Side-chain substitutions in a minibinder against a DinB-like protein

The binding site on this DinB-like domain-containing protein from Chloroflexota mixes histidines, acidic residues and greasy side chains across helices, strands and loops. A binder has to cover the nonpolar surface without leaving the polar groups it buries short of partners. All structures and outcomes here were computed by a model that predicts structure, and none was measured in the laboratory.

Target sequence: MTSRKQAILDRLAESRTYLDQVLDQVGDRWEQQVYSDGLGWTVRQLVAHLADAERGHYLQVTNIAEGKDLIPEDFDVERYNKRVTEKTADVTPTQAREQLATYRQQLNDWLAQLDEAKLDQKGRHASLQIMTVEQILGILSAHEHTHAADIAKALNITL

Starting binder, 65 residues: MSIEEELEELIKKSPNSVFNFLVERVKNGEMSAEEAIEYLEKLRKKSPKLIFVESYYIYYLRMLQ

The starting minibinder laid its C-terminal helix across the site, with further contacts from its second helix and a loop. Each variant was made from the best design so far, called the reference, and compared with it. Target residues are marked as such, and all others belong to the binder.

The first variant combined V53P and Y56N in the C-terminal helix. V53 had touched target V77, and Y56 had nestled among target H57, H125, S127, I139 and H143. The modelled interaction got weaker, and the binder could not be placed reliably. Proline disrupts helices and asparagine fills far less space than tyrosine, so either could have been responsible.

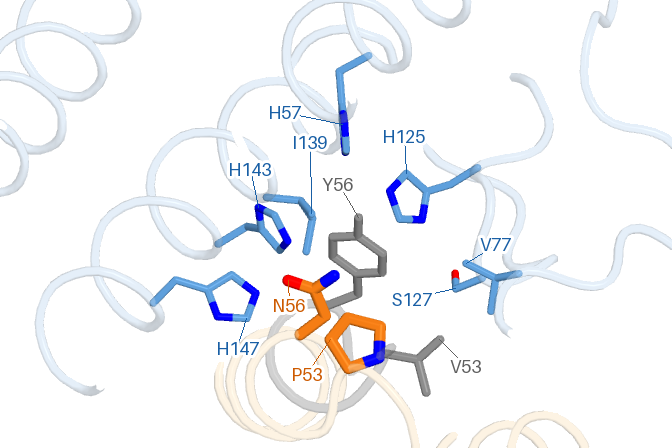
Y56N and V53P near target H57, V77, H125, I139 and H143, with old side chains gray, new ones orange and target residues blue. The close-ups each come from a single predicted structure, whose polar contacts are dashed; the description keeps to bonds found in a majority of the models.

L50H changed a loop leucine that had no consistent contact with the target. The modelled interaction got stronger, and this variant became the reference. H50 only grazed target E78, but the binder shifted. N16 gained a hydrogen bond to the backbone of target S127 and F19 reached that serine too, while I51 lost its packing on target Y35 and D37, and F52 left target L39. The benefit probably came from this repositioning more than from histidine's own contact.

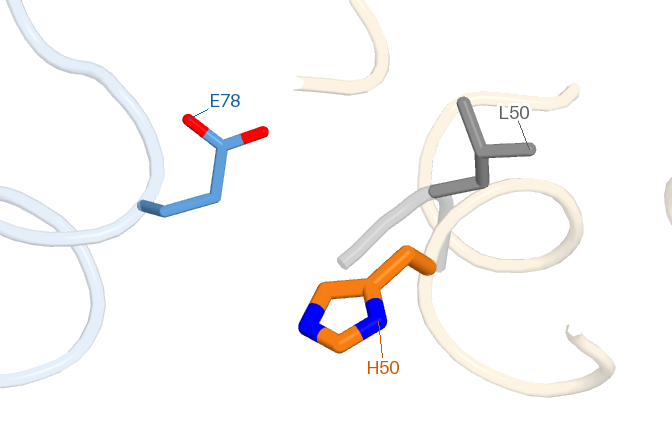
L50H beside target E78.

K49I, V53Y, Y56L and Y59F came together. K49 had brushed target D37 and G38, and V53 now lacked a stable partner. Y56 had lain against target H125, S127, I139 and H143, and Y59 against target G138, I139 and A142. The set was expected to hurt binding badly and gave no dependable pose. Losing the Y56 ring and both tyrosine hydroxyls may have mattered, though no substitution was isolated.

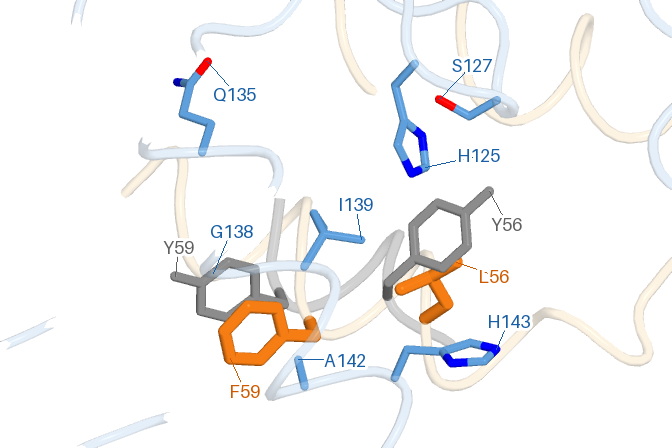
Y59F and Y56L with target H125, G138, I139, A142 and H143.

On the second helix, F19V replaced a ring resting on target S127 and Q129. This alone made the modelled interaction much weaker and left the binder's position uncertain. Valine is hydrophobic too, but it is short and less comfortable in a helix, and probably could not span the same surface.

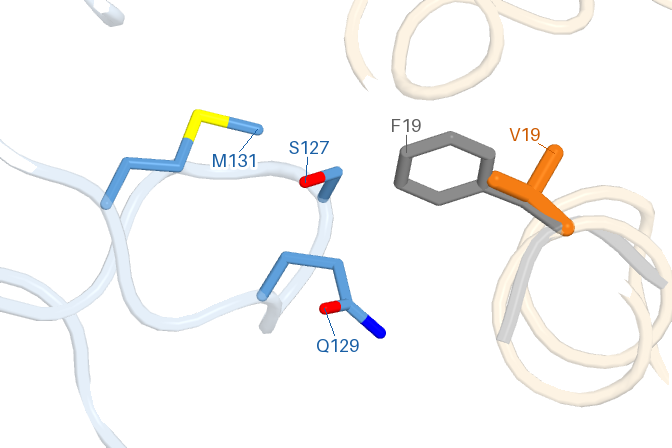
F19V, laid onto the reference pose, near target S127 and Q129.

Y60H altered a tyrosine of the C-terminal helix that covered target Q129 and M131. The substitution was expected to hurt, and no convincing complex emerged. A smaller, more polar ring was plausibly a poorer partner for the methionine.

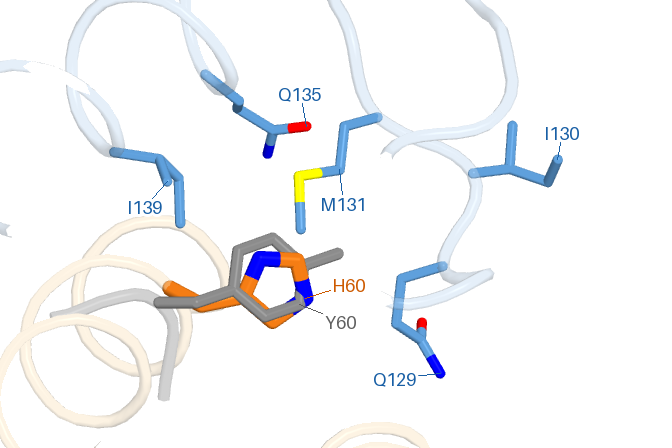
Y60H, laid onto the reference pose, near target Q129 and M131.

K49R was paired with M63L. The loop lysine had just reached target D37 and G38, and the methionine, near the binder's end, had leaned on target Q135. The modelled interaction was essentially unchanged, so the reference stayed. R49 settled against target D37 and L63 still met target Q135, consistent with swaps that preserved charge and hydrophobicity.

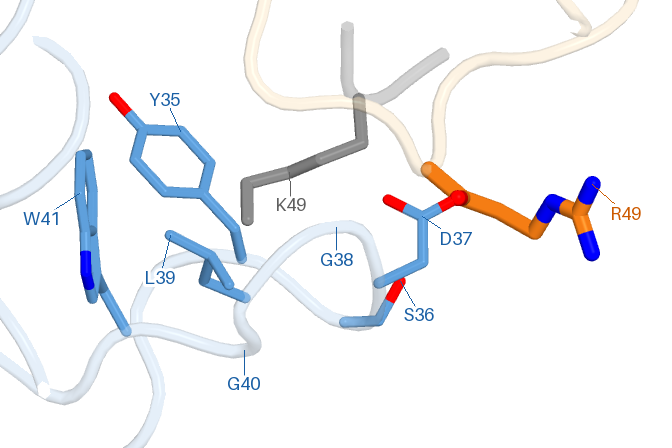
K49R beside target Y35, D37 and G38.

F19A removed the ring from target S127 and Q129, while K49D reversed the charge next to target D37 and G38. Predicted binding weakened, with no reliable placement. Alanine likely left a gap, as valine may have, and the new aspartate may have repelled target D37.

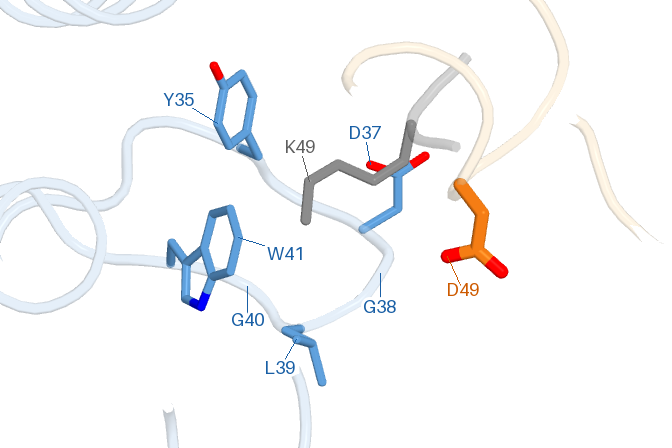
K49D, laid onto the reference pose, near target D37 and G38.

Another variant carried N16Q, N20D, S32T and F52Y. N16 had hydrogen-bonded to the backbone of target S127 and N20 to target Q129. F52 had touched target Y35, and S32 had no regular partner. Together they were expected to hurt, and the pose became doubtful. Changing the reach of one asparagine and the charge of the other could have upset their hydrogen bonds.

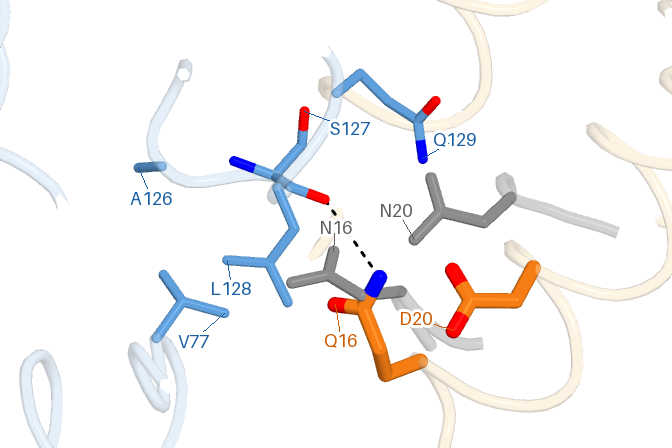
N16Q and N20D near target S127, L128 and Q129.

V23A, P48K, K49V and Y60W were tried as a group. V23 and Y60 had both touched target Q129, with Y60 also on target M131, while P48 and K49 had skimmed target D37. The modelled interaction got far weaker, without a trustworthy pose. Tryptophan may have been too bulky at position 60, but the thinner side chain at 23 and the altered loop were also candidates.

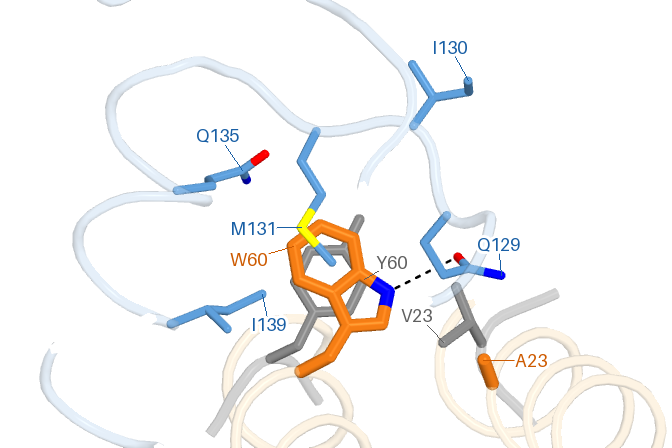
Y60W and V23A near target Q129 and M131.

F19M, N20Q and V23A changed residues gathered around target Q129, and Y56N accompanied them at the patch formed by target H125, S127, I139 and H143. A large loss of binding was predicted, and the model could not settle on a complex. Stripping aromatic rings from both patches at once probably removed too much packing.

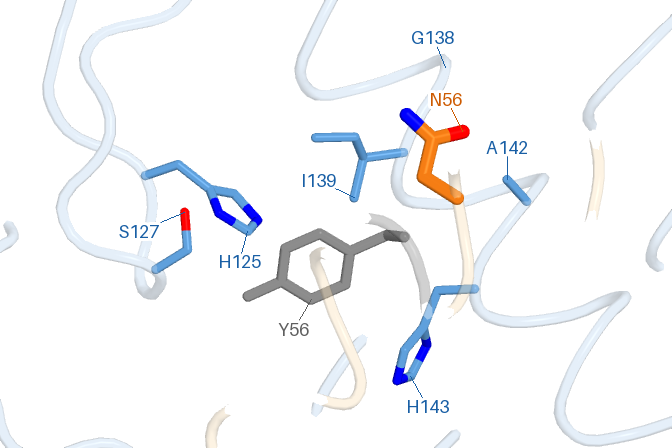
Y56N among target H125, S127, I139 and H143.

The next variant combined S14I, F19L, V53Y and Y60V. S14 had grazed target E78 and V53 had no lasting contact, while F19 had covered target S127 and Q129, and Y60 target Q129 and M131. The modelled interaction weakened and the placement was unreliable. Aliphatic side chains may have been poor substitutes for the flat rings at 19 and 60.

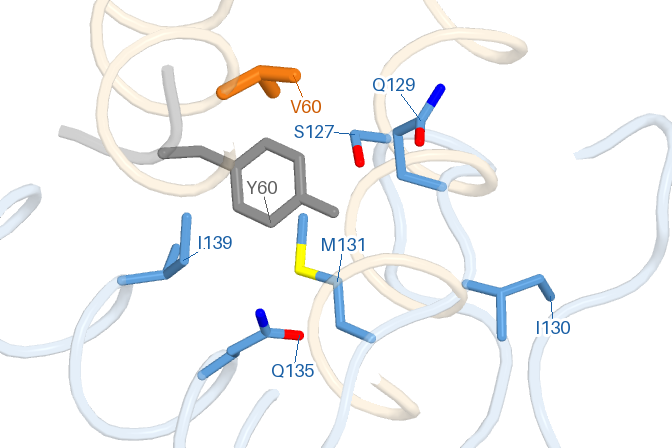
Y60V, laid onto the reference pose, near target Q129 and M131.

P15Y replaced a second-helix proline lying against target E78, and Y60M replaced the tyrosine over target Q129 and M131. This pair was expected to hurt severely, and it yielded no credible pose. Flexible methionine may have fitted less well than the ring, or the bulk added at 15 may have crowded the glutamate.

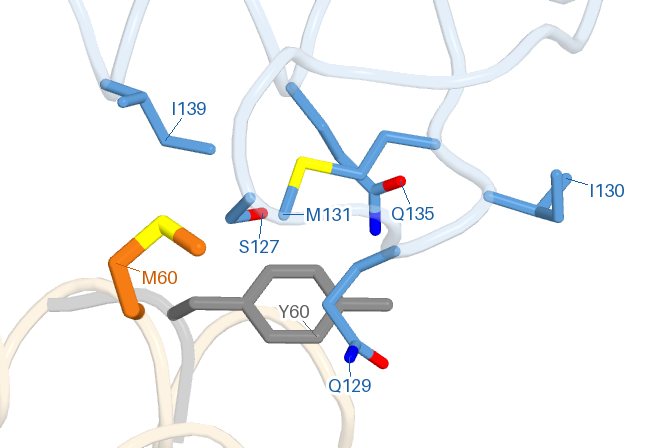
Y60M near target Q129 and M131.

N16D, made alone, exchanged amide for carboxylate where the binder hydrogen-bonded to the backbone of target S127. The modelled interaction became much weaker, and the binder lost its defined position. The side chains are nearly identical in shape, which points to chemistry. Charged aspartate cannot donate a hydrogen bond, as asparagine probably did to the backbone carbonyl.

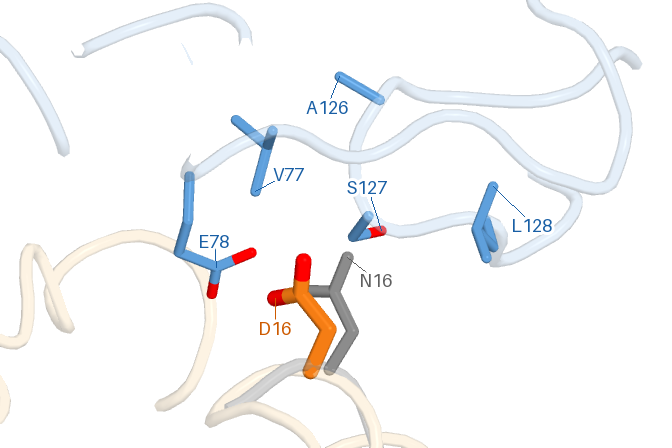
N16D, laid onto the reference pose, near target S127 and L128.

N16H, P48Q, F52D and Y57F were introduced together. N16 had held the backbone of target S127, and Y57 had brushed the same residue. P48 had lightly touched target D37, and F52 had rested on target Y35. The modelled interaction got much stronger, and the variant became the reference.

In a shifted pose, D52 packed against target W41 and H147 and hydrogen-bonded to target H49, N81, H143 and H147. A carboxylate could supply the partners that this polar cluster would never get from phenylalanine. Q48 lay on target Y35 and hydrogen-bonded to target S36, including its backbone. H16, a potential donor, kept the bond to target S127 and touched target L128, while F57 packed on the serine. S47 and H50 gained hydrogen bonds to target D37 and E78, respectively, although N20 and V23 left target Q129 and F19 left target S127. The D52 network was an attractive explanation, but its contribution was not isolated.

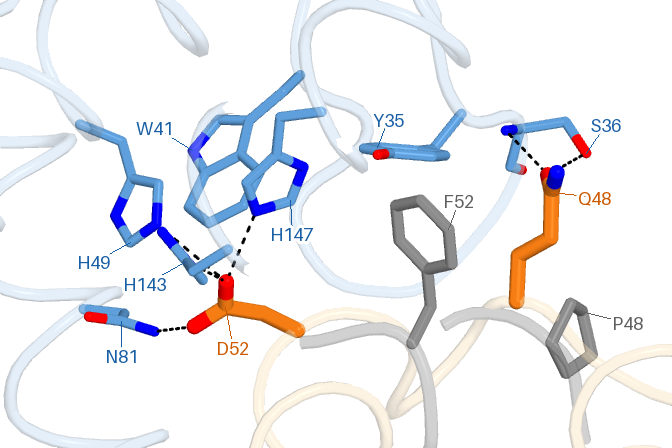
F52D and P48Q, with the old binder laid onto the new pose, among target Y35, S36, W41, H49, N81, H143 and H147.

N20H changed a residue now without a steady partner, and Y56T changed the ring set against target H57, H125, I139 and H143. The combination was expected to hurt greatly. H20 found no partner either, T56 made only glancing contacts, and V53 lost its hold on target V77. Threonine's failure to fill the tyrosine's space was the likelier cause.

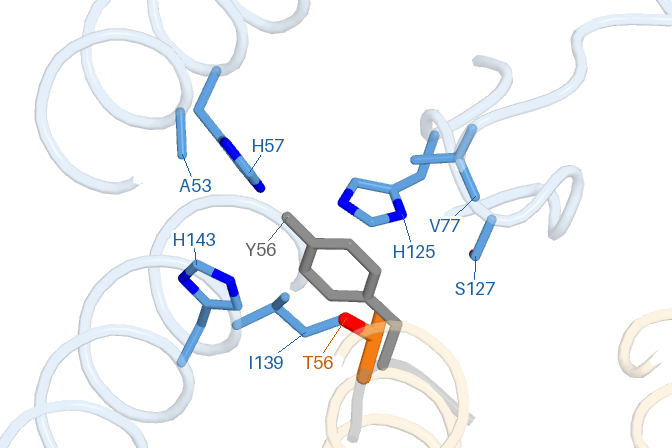
Y56T among target H57, H125, I139 and H143.

I51A and M63L altered opposite ends of the C-terminal helix. I51 had touched target Y35, and M63 had spanned target Q135, G138 and I139. The pair was expected to help, and was carried forward as the reference. A51 still met target Y35, and L63 kept only target Q135. K49 gained packing on target D37 and S55 on target T146, and Y56 hydrogen-bonded to target H143, while Y59 lost hydrogen bonds to target T146 and the backbone of target A142. Less bulk at the ends may have let the helix seat better, though the credit could not be divided.

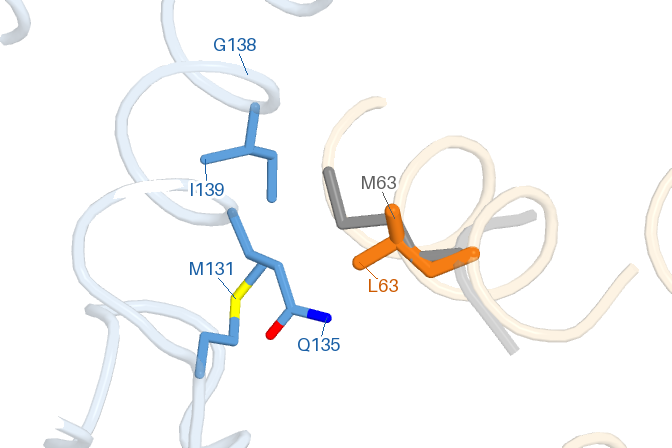
M63L near target Q135, G138 and I139.

F19M, R44E, F57M and L63F formed the next variant. R44, on the third helix, had made a salt bridge with target D150. F19 had touched target Q129, F57 had grazed target S127, and L63 had met target Q135. The modelled interaction weakened sharply. M19 packed on target S127 and Q129, F63 stayed on target Q135, and N20 and Q48 gained hydrogen bonds. However, E44 and M57 had no stable contacts, H50 let go of target E78, and K49 left target D37. Turning a salt bridge into a pairing of like charges was a plausible contributor.

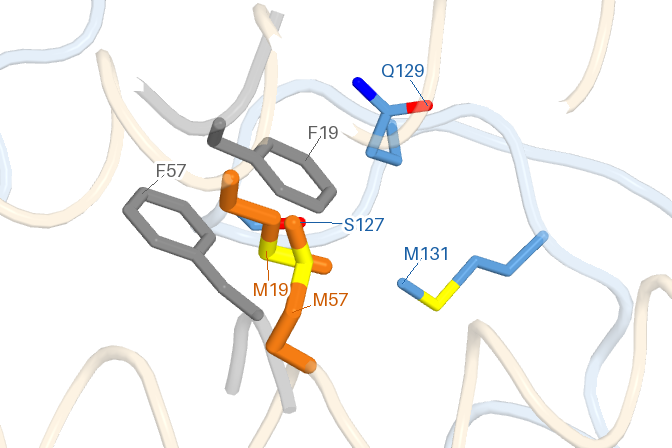
F19M and F57M near target S127, Q129 and M131.

R44S, K49R, Y56H and Y59H were then combined. R44 had paired with target D150, and K49 had lain on target D37. Y56 had filled its usual patch and hydrogen-bonded to target H143, while Y59 had covered target M131, G138, I139 and A142. Predicted binding fell steeply, and no firm pose remained. The missing positive charge and the smaller, more polar rings could each have contributed.

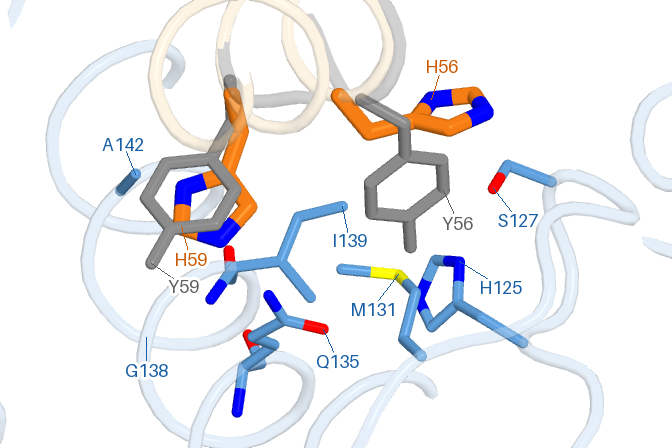
Y56H and Y59H, laid onto the reference pose, near target H125, M131, G138, I139 and A142.

K49R was also tested by itself, replacing the lysine against target D37. It was expected to make little difference, and the reference stayed. R49 kept the packing and added a salt bridge to target D37. Such a pair may gain little over the contacts with water that it replaces.

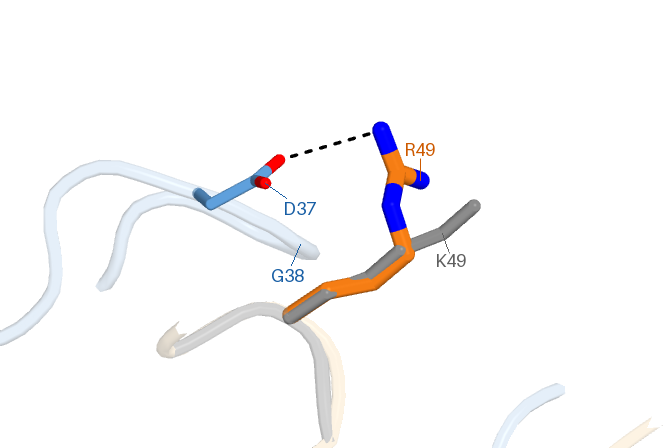
K49R beside target D37 and G38.

The best design overall was the reference made by I51A and M63L, which also carried L50H, N16H, P48Q, F52D and Y57F. Its interface was modelled with confidence, and its predicted binding was far stronger than that of the starting binder.

Final binder: MSIEEELEELIKKSPHSVFNFLVERVKNGEMSAEEAIEYLEKLRKKSQKHADVESYFIYYLRLLQ

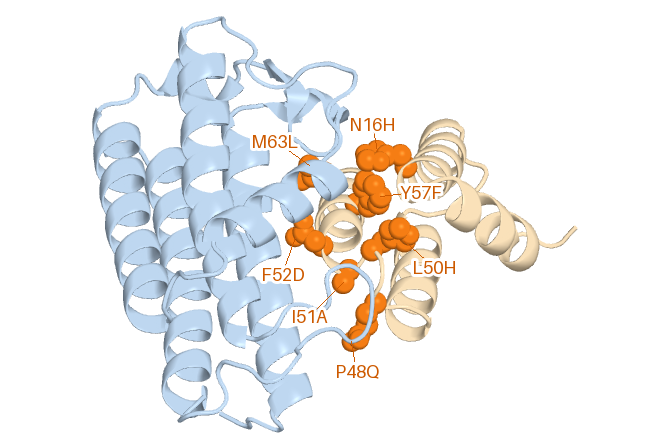
The final complex, with the target pale blue, the binder pale orange and side chains that differ from the start as orange spheres.

The predictions favored a helix presenting both a carboxylate and aromatic rings. D52 engaged target H49, N81, H143 and H147, Y56 filled the patch around target H125 and I139, Y59 covered target G138 and A142, and Y60 covered target M131. On the second helix, they favored phenylalanine at 19 against target Q129 and a hydrogen-bond donor at 16 for the backbone of target S127. Around this core, the preferred design had arginine at 44 for target D150, glutamine at 48 for target S36, histidine at 50 for target E78, and the compact A51 and L63. Lysine and arginine served about equally at 49.

The clearest things to avoid, each predicted to hurt on its own, were aspartate at 16, valine at 19 and histidine at 60. Every variant that replaced Y56, Y59 or R44 also had weaker predicted binding, but those substitutions always came with others, so the case for keeping these residues was less direct.